# A nanobody against a Corynebacterium Knr4/Smi1-like protein

The nanobody covers a surface made mostly of loops on a Knr4/Smi1-like domain-containing protein from Corynebacterium. The patch is rich in leucine, proline, alanine and glycine, and it exposes backbone groups that can form hydrogen bonds.

Target sequence: MTIMNEIPEWLTLVSVEAGKRLGLPGPLVFPPELVTLAVEGIELIELEPSWTSDFPLPEFGFLAADMVDFYDDYEFSEWIPGAWPLALDGGGGFFCLDLRAANADGEIPVVWVHASNLGWGDDEAVRVAASLADLLSPSK

Starting nanobody: QVQLVETGGGLVQPGGSLRLSCTASGFNFKIYAMTWYRQAPGKQRELVAVIDGDGDDTNYTDSVRGRFTISRDNTKNMVYLQMNSLKPEDTAVYYCNVYAGLSWGQGTQVTVSS

Folding the sequences together gives this model.
């Protein structure tokens, strides 16, 4: 196993492209835990099932460089504005950052939403963690 | 073009009040959580307050809770920070920003002298 200190070029490009698509004042600032996944080349994490009973499979299938393509292809800007997709759950759902909010520590909530039901309604996106750190939690 | 312009800083005595304003343009202001940060001389920039996109939820660092109030007016693309009961340790340059996609303006200096 190798620890890389350098940010991959693809992550820098995704950060810039995400900022443009989201209409942010600058590049999207990803949580440190996502940066770690990118630096270490981690593609799949098994999640603790206790985080939610709504997940068909307890996994975080990191989209990595494909985040931008999924954002565009599923038309996130129209159906779930302010969400940024991070991962697939292995069962047709997305884990996303909810950029409409942040907590007192500046952490951005993570929501889950089914790919066929994008939206912010009560029966659409569901908050599943206060942050990506909480979703990926120390039980790992 | 994205712009974040902070105003309202100044010199004030301990126990005094100031209201900071932030004018935002060139981005999707209404959707995103907005923040105030501050940076005191020789210290790292720190988060002070957060308000969600529709203004319903606010959060504060412990050192300002109960003294500072963040608010927003989405019709004017404005964010405010009402600062009451000011202390010398509140002396800093204050910046507004979108938490998720940071772009730094010049900030506004607040000086609390005693």

All structures and changes in binding described here are computed, and none is confirmed by measurement. Numbering runs sequentially along each chain, without an antibody scheme. Each step applies swaps to the parent sequence, the best design so far.

## Step 1: D52N and S103N

Binder D52 in CDR2 grazes target R100 and A101, while S103 in CDR3 rests on target P25. With these swaps, the binder is predicted to bind more strongly, and both are carried forward.

Binder N103 still packs against target P25 and adds a hydrogen bond to its backbone. N52 only brushes target R100, and binder A100 gains contact with target L24. Asparagine's longer reach at 103 may explain the gain, though neither swap is tested alone.

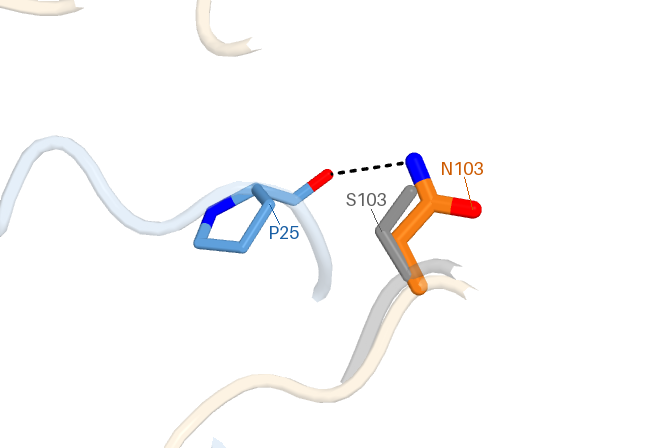
S103N beside target P25, with the old side chain gray, the new one orange and the target blue. Here and below, any dashes link polar atoms that lie close in one sampled model; only those that persist from model to model count as bonds in the text.

## Step 2: I31E and Y99G

Binder I31 in CDR1 touches target P81. Y99 in CDR3 lies against target A102, G106 and I108 and hydrogen-bonds to the G106 backbone. The prediction is a large regression from the parent sequence.

The variant has no reliable pose. Placing a charge beside proline or removing a whole side chain could each cost nonpolar contact.

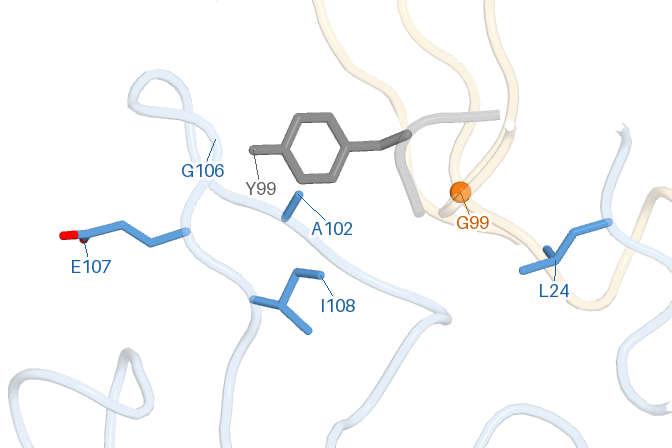
Y99G laid onto the parent's pose, near target A102, G106 and I108.

## Step 3: A100G and L102I

In CDR3, A100 packs against target L24 and L99 and shares a backbone hydrogen bond with target V29. Binder L102 skims target G26 and V29. When these swaps are applied, modelled binding weakens sharply.

Both new residues merely graze target V29, and binder N103 loses its packing on target P25. Glycine lacks alanine's methyl group and may loosen the loop.

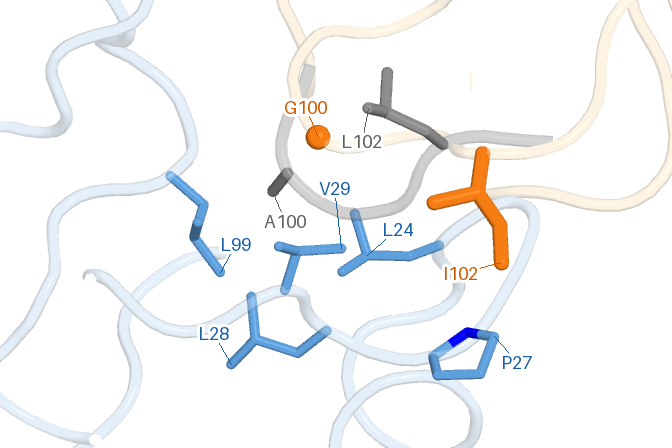
A100G and L102I near target L24, V29 and L99.

## Step 4: Y32D, V50Y and A100V

Y32 in CDR1 contacts target L22, L24 and L99 and hydrogen-bonds to the L22 backbone. V50 in CDR2 touches target A102, and binder A100 meets target L24, V29 and L99. So edited, the binder is expected to bind far less strongly.

No dependable pose emerges. Aspartate among leucines is a plausible cause, as is crowding from either enlarged side chain.

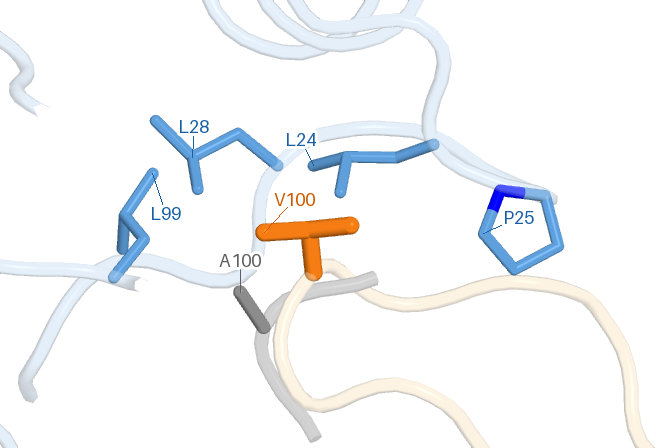
A100V overlaid on the parent's pose, with target L24, P25, L28 and L99.

## Step 5: V50K and Y99F

Binder V50 and Y99 both touch target A102, and Y99 also reaches target G106 and I108. The computed result falls far below the parent sequence.

The variant cannot be placed with confidence. Lysine brings length and charge to a small nonpolar contact, and phenylalanine lacks tyrosine's hydroxyl. Either could contribute.

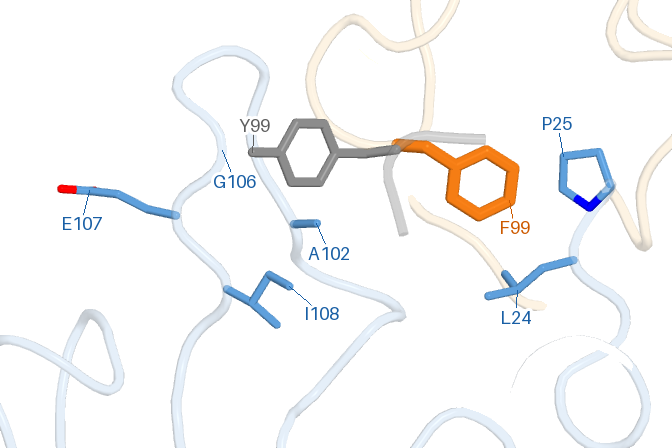
Y99F with target A102, G106 and I108.

## Step 6: A33S and Y99F

A33 in CDR1 pairs its backbone with that of target L99 and touches target A101. Binder Y99 bonds to the backbone of target G106. With both swaps, predicted binding weakens greatly.

The pose is again uncertain. Serine's hydroxyl may fit poorly in a snug site, but its effect cannot be separated from that of Y99F.

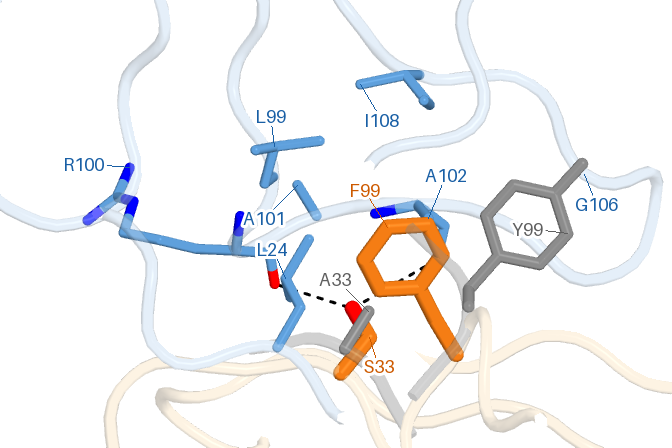
A33S and Y99F near target L99, A101 and G106.

## Step 7: Y99H and A100Y

Binder Y99 faces target A102, G106 and I108, while its neighbor A100 faces target L24, V29 and L99. If both are replaced in this way, the binder is predicted to hold far less tightly.

H99 loses target I108 and the hydrogen bond to target G106. Y100 trades alanine's contacts, including the backbone bond, for target A102 and I108, and binder L102 picks up target P27. The ring may be too large for alanine's niche.

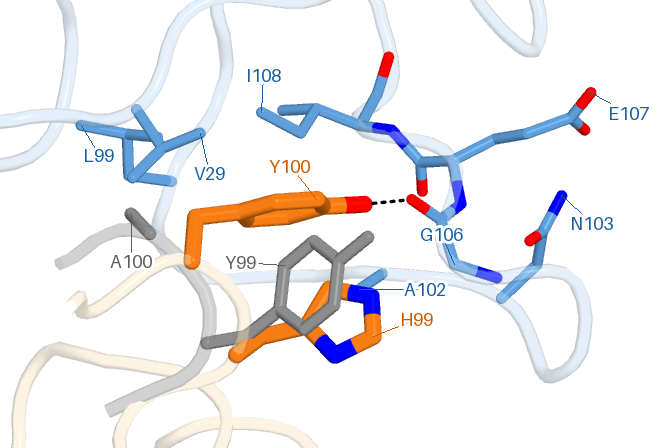
Y99H and A100Y among target V29, A102, G106 and I108.

## Step 8: Y99F and L102D

Binder Y99 packs and hydrogen-bonds at target G106, while L102 scarcely reaches target G26 and V29. The modelled outcome is a regression from the parent sequence.

F99 keeps tyrosine's packing without the hydrogen bond, D102 presses on target V29, and binder A100 loses target L24 and L99. A carboxylate against valine may be unfavorable. Since F99 allows a defined pose here, its partner swaps may have contributed to the larger losses in steps 5 and 6.

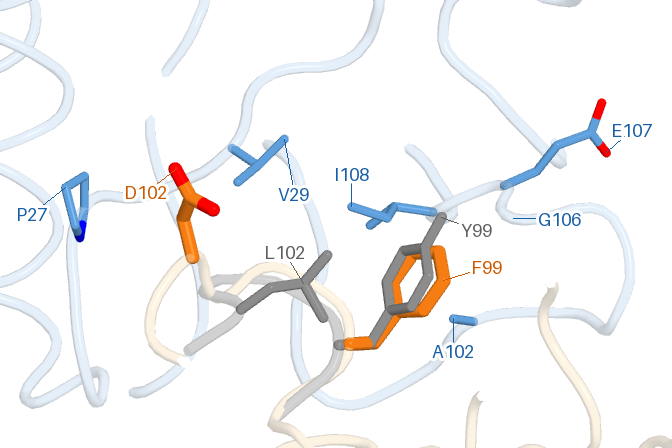
Y99F and L102D with target V29, A102, G106 and I108.

## Step 9: Y32D and N103S

Binder Y32 sits among target L22, L24 and L99, and binder N103 bonds to the backbone of target P25. When these swaps are made, binding is expected to weaken severely.

There is no trustworthy pose. N103S only restores the starting residue, so suspicion falls mainly on exchanging an aromatic ring for a charge among leucines.

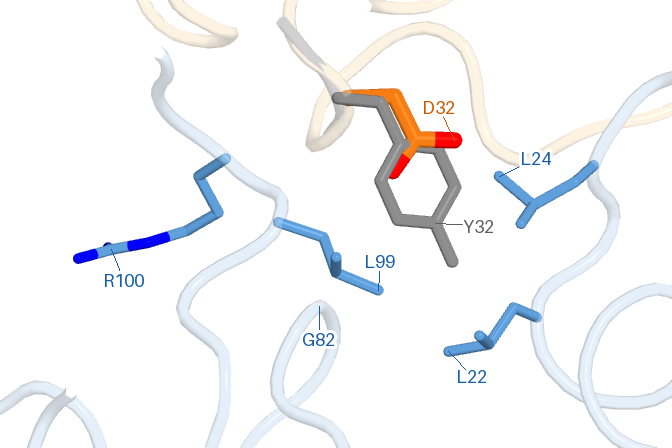
Y32D laid onto the parent's pose, near target L22, L24 and L99.

## Step 10: N28F and A100L

N28 in CDR1 hydrogen-bonds to the backbone of target L22, and binder A100 nestles by target L24, V29 and L99. This variant is predicted to bind much less strongly.

Its placement is unresolved. Phenylalanine cannot make asparagine's side-chain bond, and leucine may overfill the space at 100.

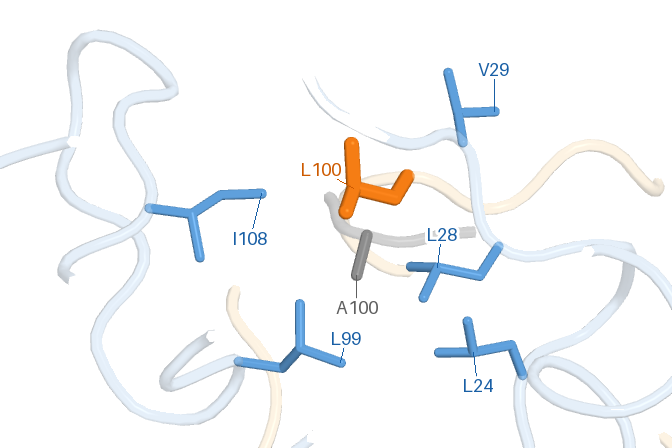
A100L with target L24, V29 and L99.

## Step 11: V98G and L102Y

V98 in CDR3 rests on target P25, and binder L102 lightly touches target G26 and V29. The prediction is a steep drop from the parent sequence.

No reliable contacts are available to explain it. Glycine might make the base of CDR3 too flexible, or tyrosine might crowd the interface edge.

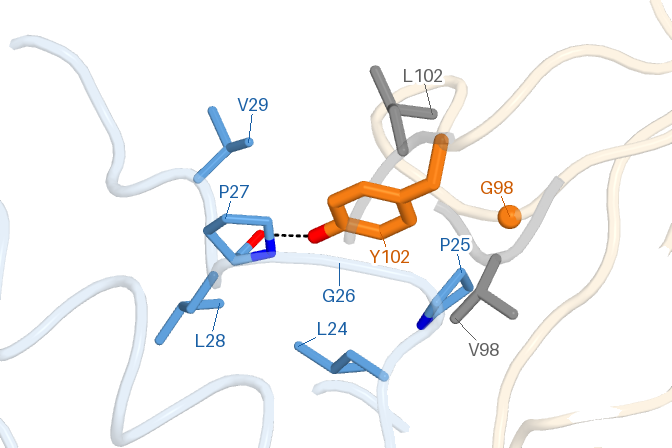
V98G and L102Y near target P25, G26 and V29.

## Step 12: V50F, L102K and N103I

Binder V50 touches target A102, L102 skims target V29, and binder N103 bonds to target P25. With all three swaps, computed binding weakens greatly.

The model settles on no clear pose. Isoleucine cannot keep asparagine's hydrogen bond, and extra bulk at 50 or charge at 102 could add to the cost.

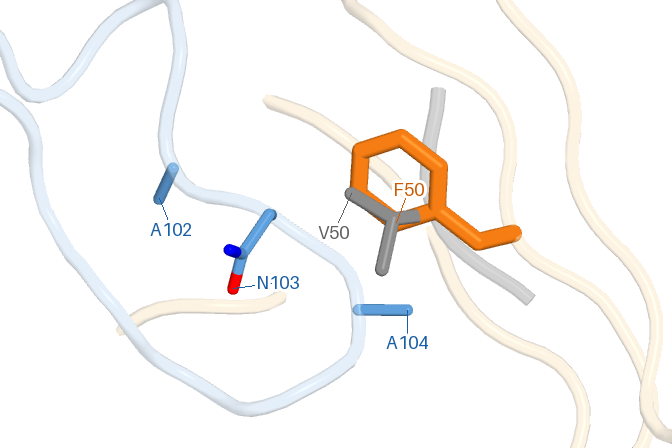
V50F beside target A102, N103 and A104.

## Step 13: G53A and Y99I

G53 in CDR2 shares a backbone hydrogen bond with target R100. Binder Y99 covers target A102, G106 and I108. Edited this way, the binder is predicted to bind more strongly, and it becomes the parent sequence.

A53 keeps the bond and adds packing on target R100. I99 leaves target G106 and packs against target L99, A102 and I108. Binder L47, V98 and L102 gain target D105, L24 and P27 respectively, while binder A100 loses target L24 and L99. The added packing may outweigh the losses, and tyrosine's hydrogen bond appears dispensable here.

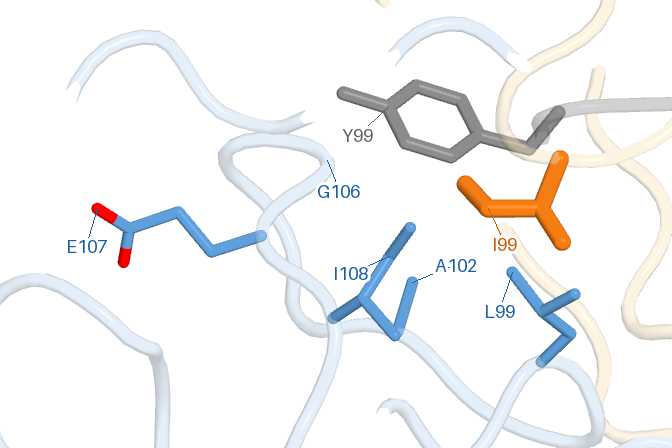
Y99I with target L99, A102, G106 and I108.

## Step 14: Y32S and A100R

Binder Y32 contacts target L22, L24 and L99, while A100 now both packs and bonds with target V29. The computed outcome is a large regression from the parent sequence.

No convincing pose is found. Serine probably leaves the leucines uncovered, and arginine may be too bulky for the close backbone pairing.

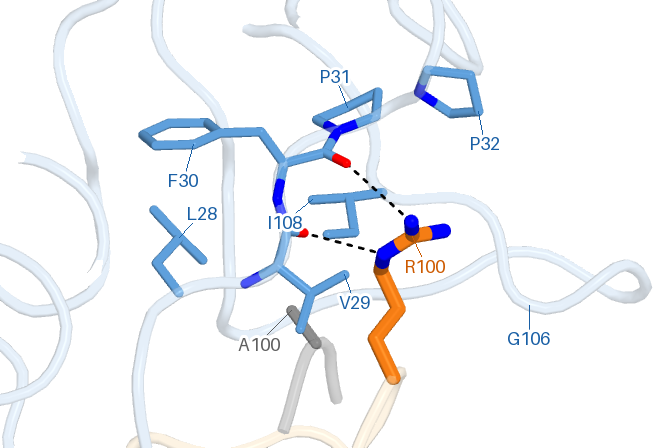
A100R near target L28, V29, F30 and I108.

## Step 15: A53Y, V98A and I99A

Binder A53 meets target R100, V98 touches target L24 and P25, and I99 lies on target L99, A102 and I108. When these swaps are applied, predicted binding strengthens greatly, and all three are kept.

Y53 retains the backbone bond and packing with target R100 and adds a further hydrogen bond to it. A98 keeps target P25, while A99 only grazes target A102 and I108. Binder N28 and A100 gain packing on target G23 and I108 respectively, and binder L47 and L102 lose target D105 and P27. Tyrosine's hold on arginine may drive the gain, or a slimmer CDR3 may seat better. This step cannot separate the two.

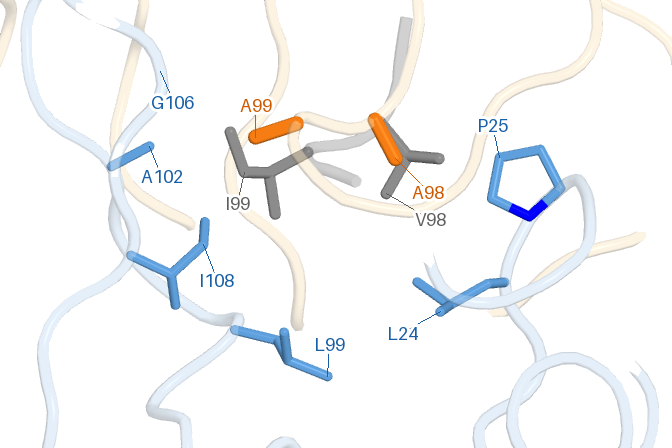
V98A and I99A near target P25, A102 and I108.

## The resulting design

The best design comes from step 15. It differs from the start by D52N, G53Y, V98A, Y99A and S103N, and it is predicted to bind far more strongly.

Final sequence: QVQLVETGGGLVQPGGSLRLSCTASGFNFKIYAMTWYRQAPGKQRELVAVINYDGDDTNYTDSVRGRFTISRDNTKNMVYLQMNSLKPEDTAVYYCNAAAGLNWGQGTQVTVSS

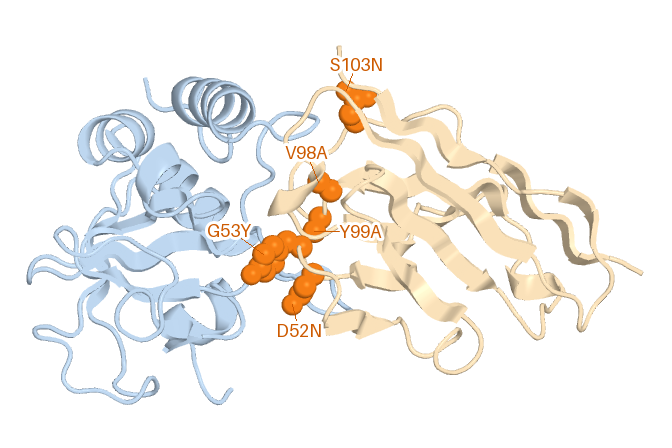
The final complex, with the target pale blue, the binder pale orange and side chains that differ from the start as orange spheres.

## What this target wants from a binder

The predictions favor hydrogen bonds to the target's loop backbones, surrounded by close nonpolar packing. Binder N28 and Y32 bond to target L22, A33 to target L99, Y53 to target R100, N59 to target A102, A100 to target V29, and N103 to target P25.

Every step combines swaps, so preferences at single positions are inferences. The favored binder has tyrosine at 32 to cover the target's leucines, tyrosine at 53 to engage its arginine, and asparagine at 28 and 103 to reach its backbone. Compact nonpolar residues suit 33, 50, 98 and especially 100, where every replacement for alanine accompanies a large predicted loss. Position 99 needs no ring, since isoleucine and alanine both appear in improved designs, each alongside a swap at 53.

The predictions disfavor variants with small polar residues at 32, bulky ones at 50 or 100, charge at 31 or 102, or glycine at 98 through 100.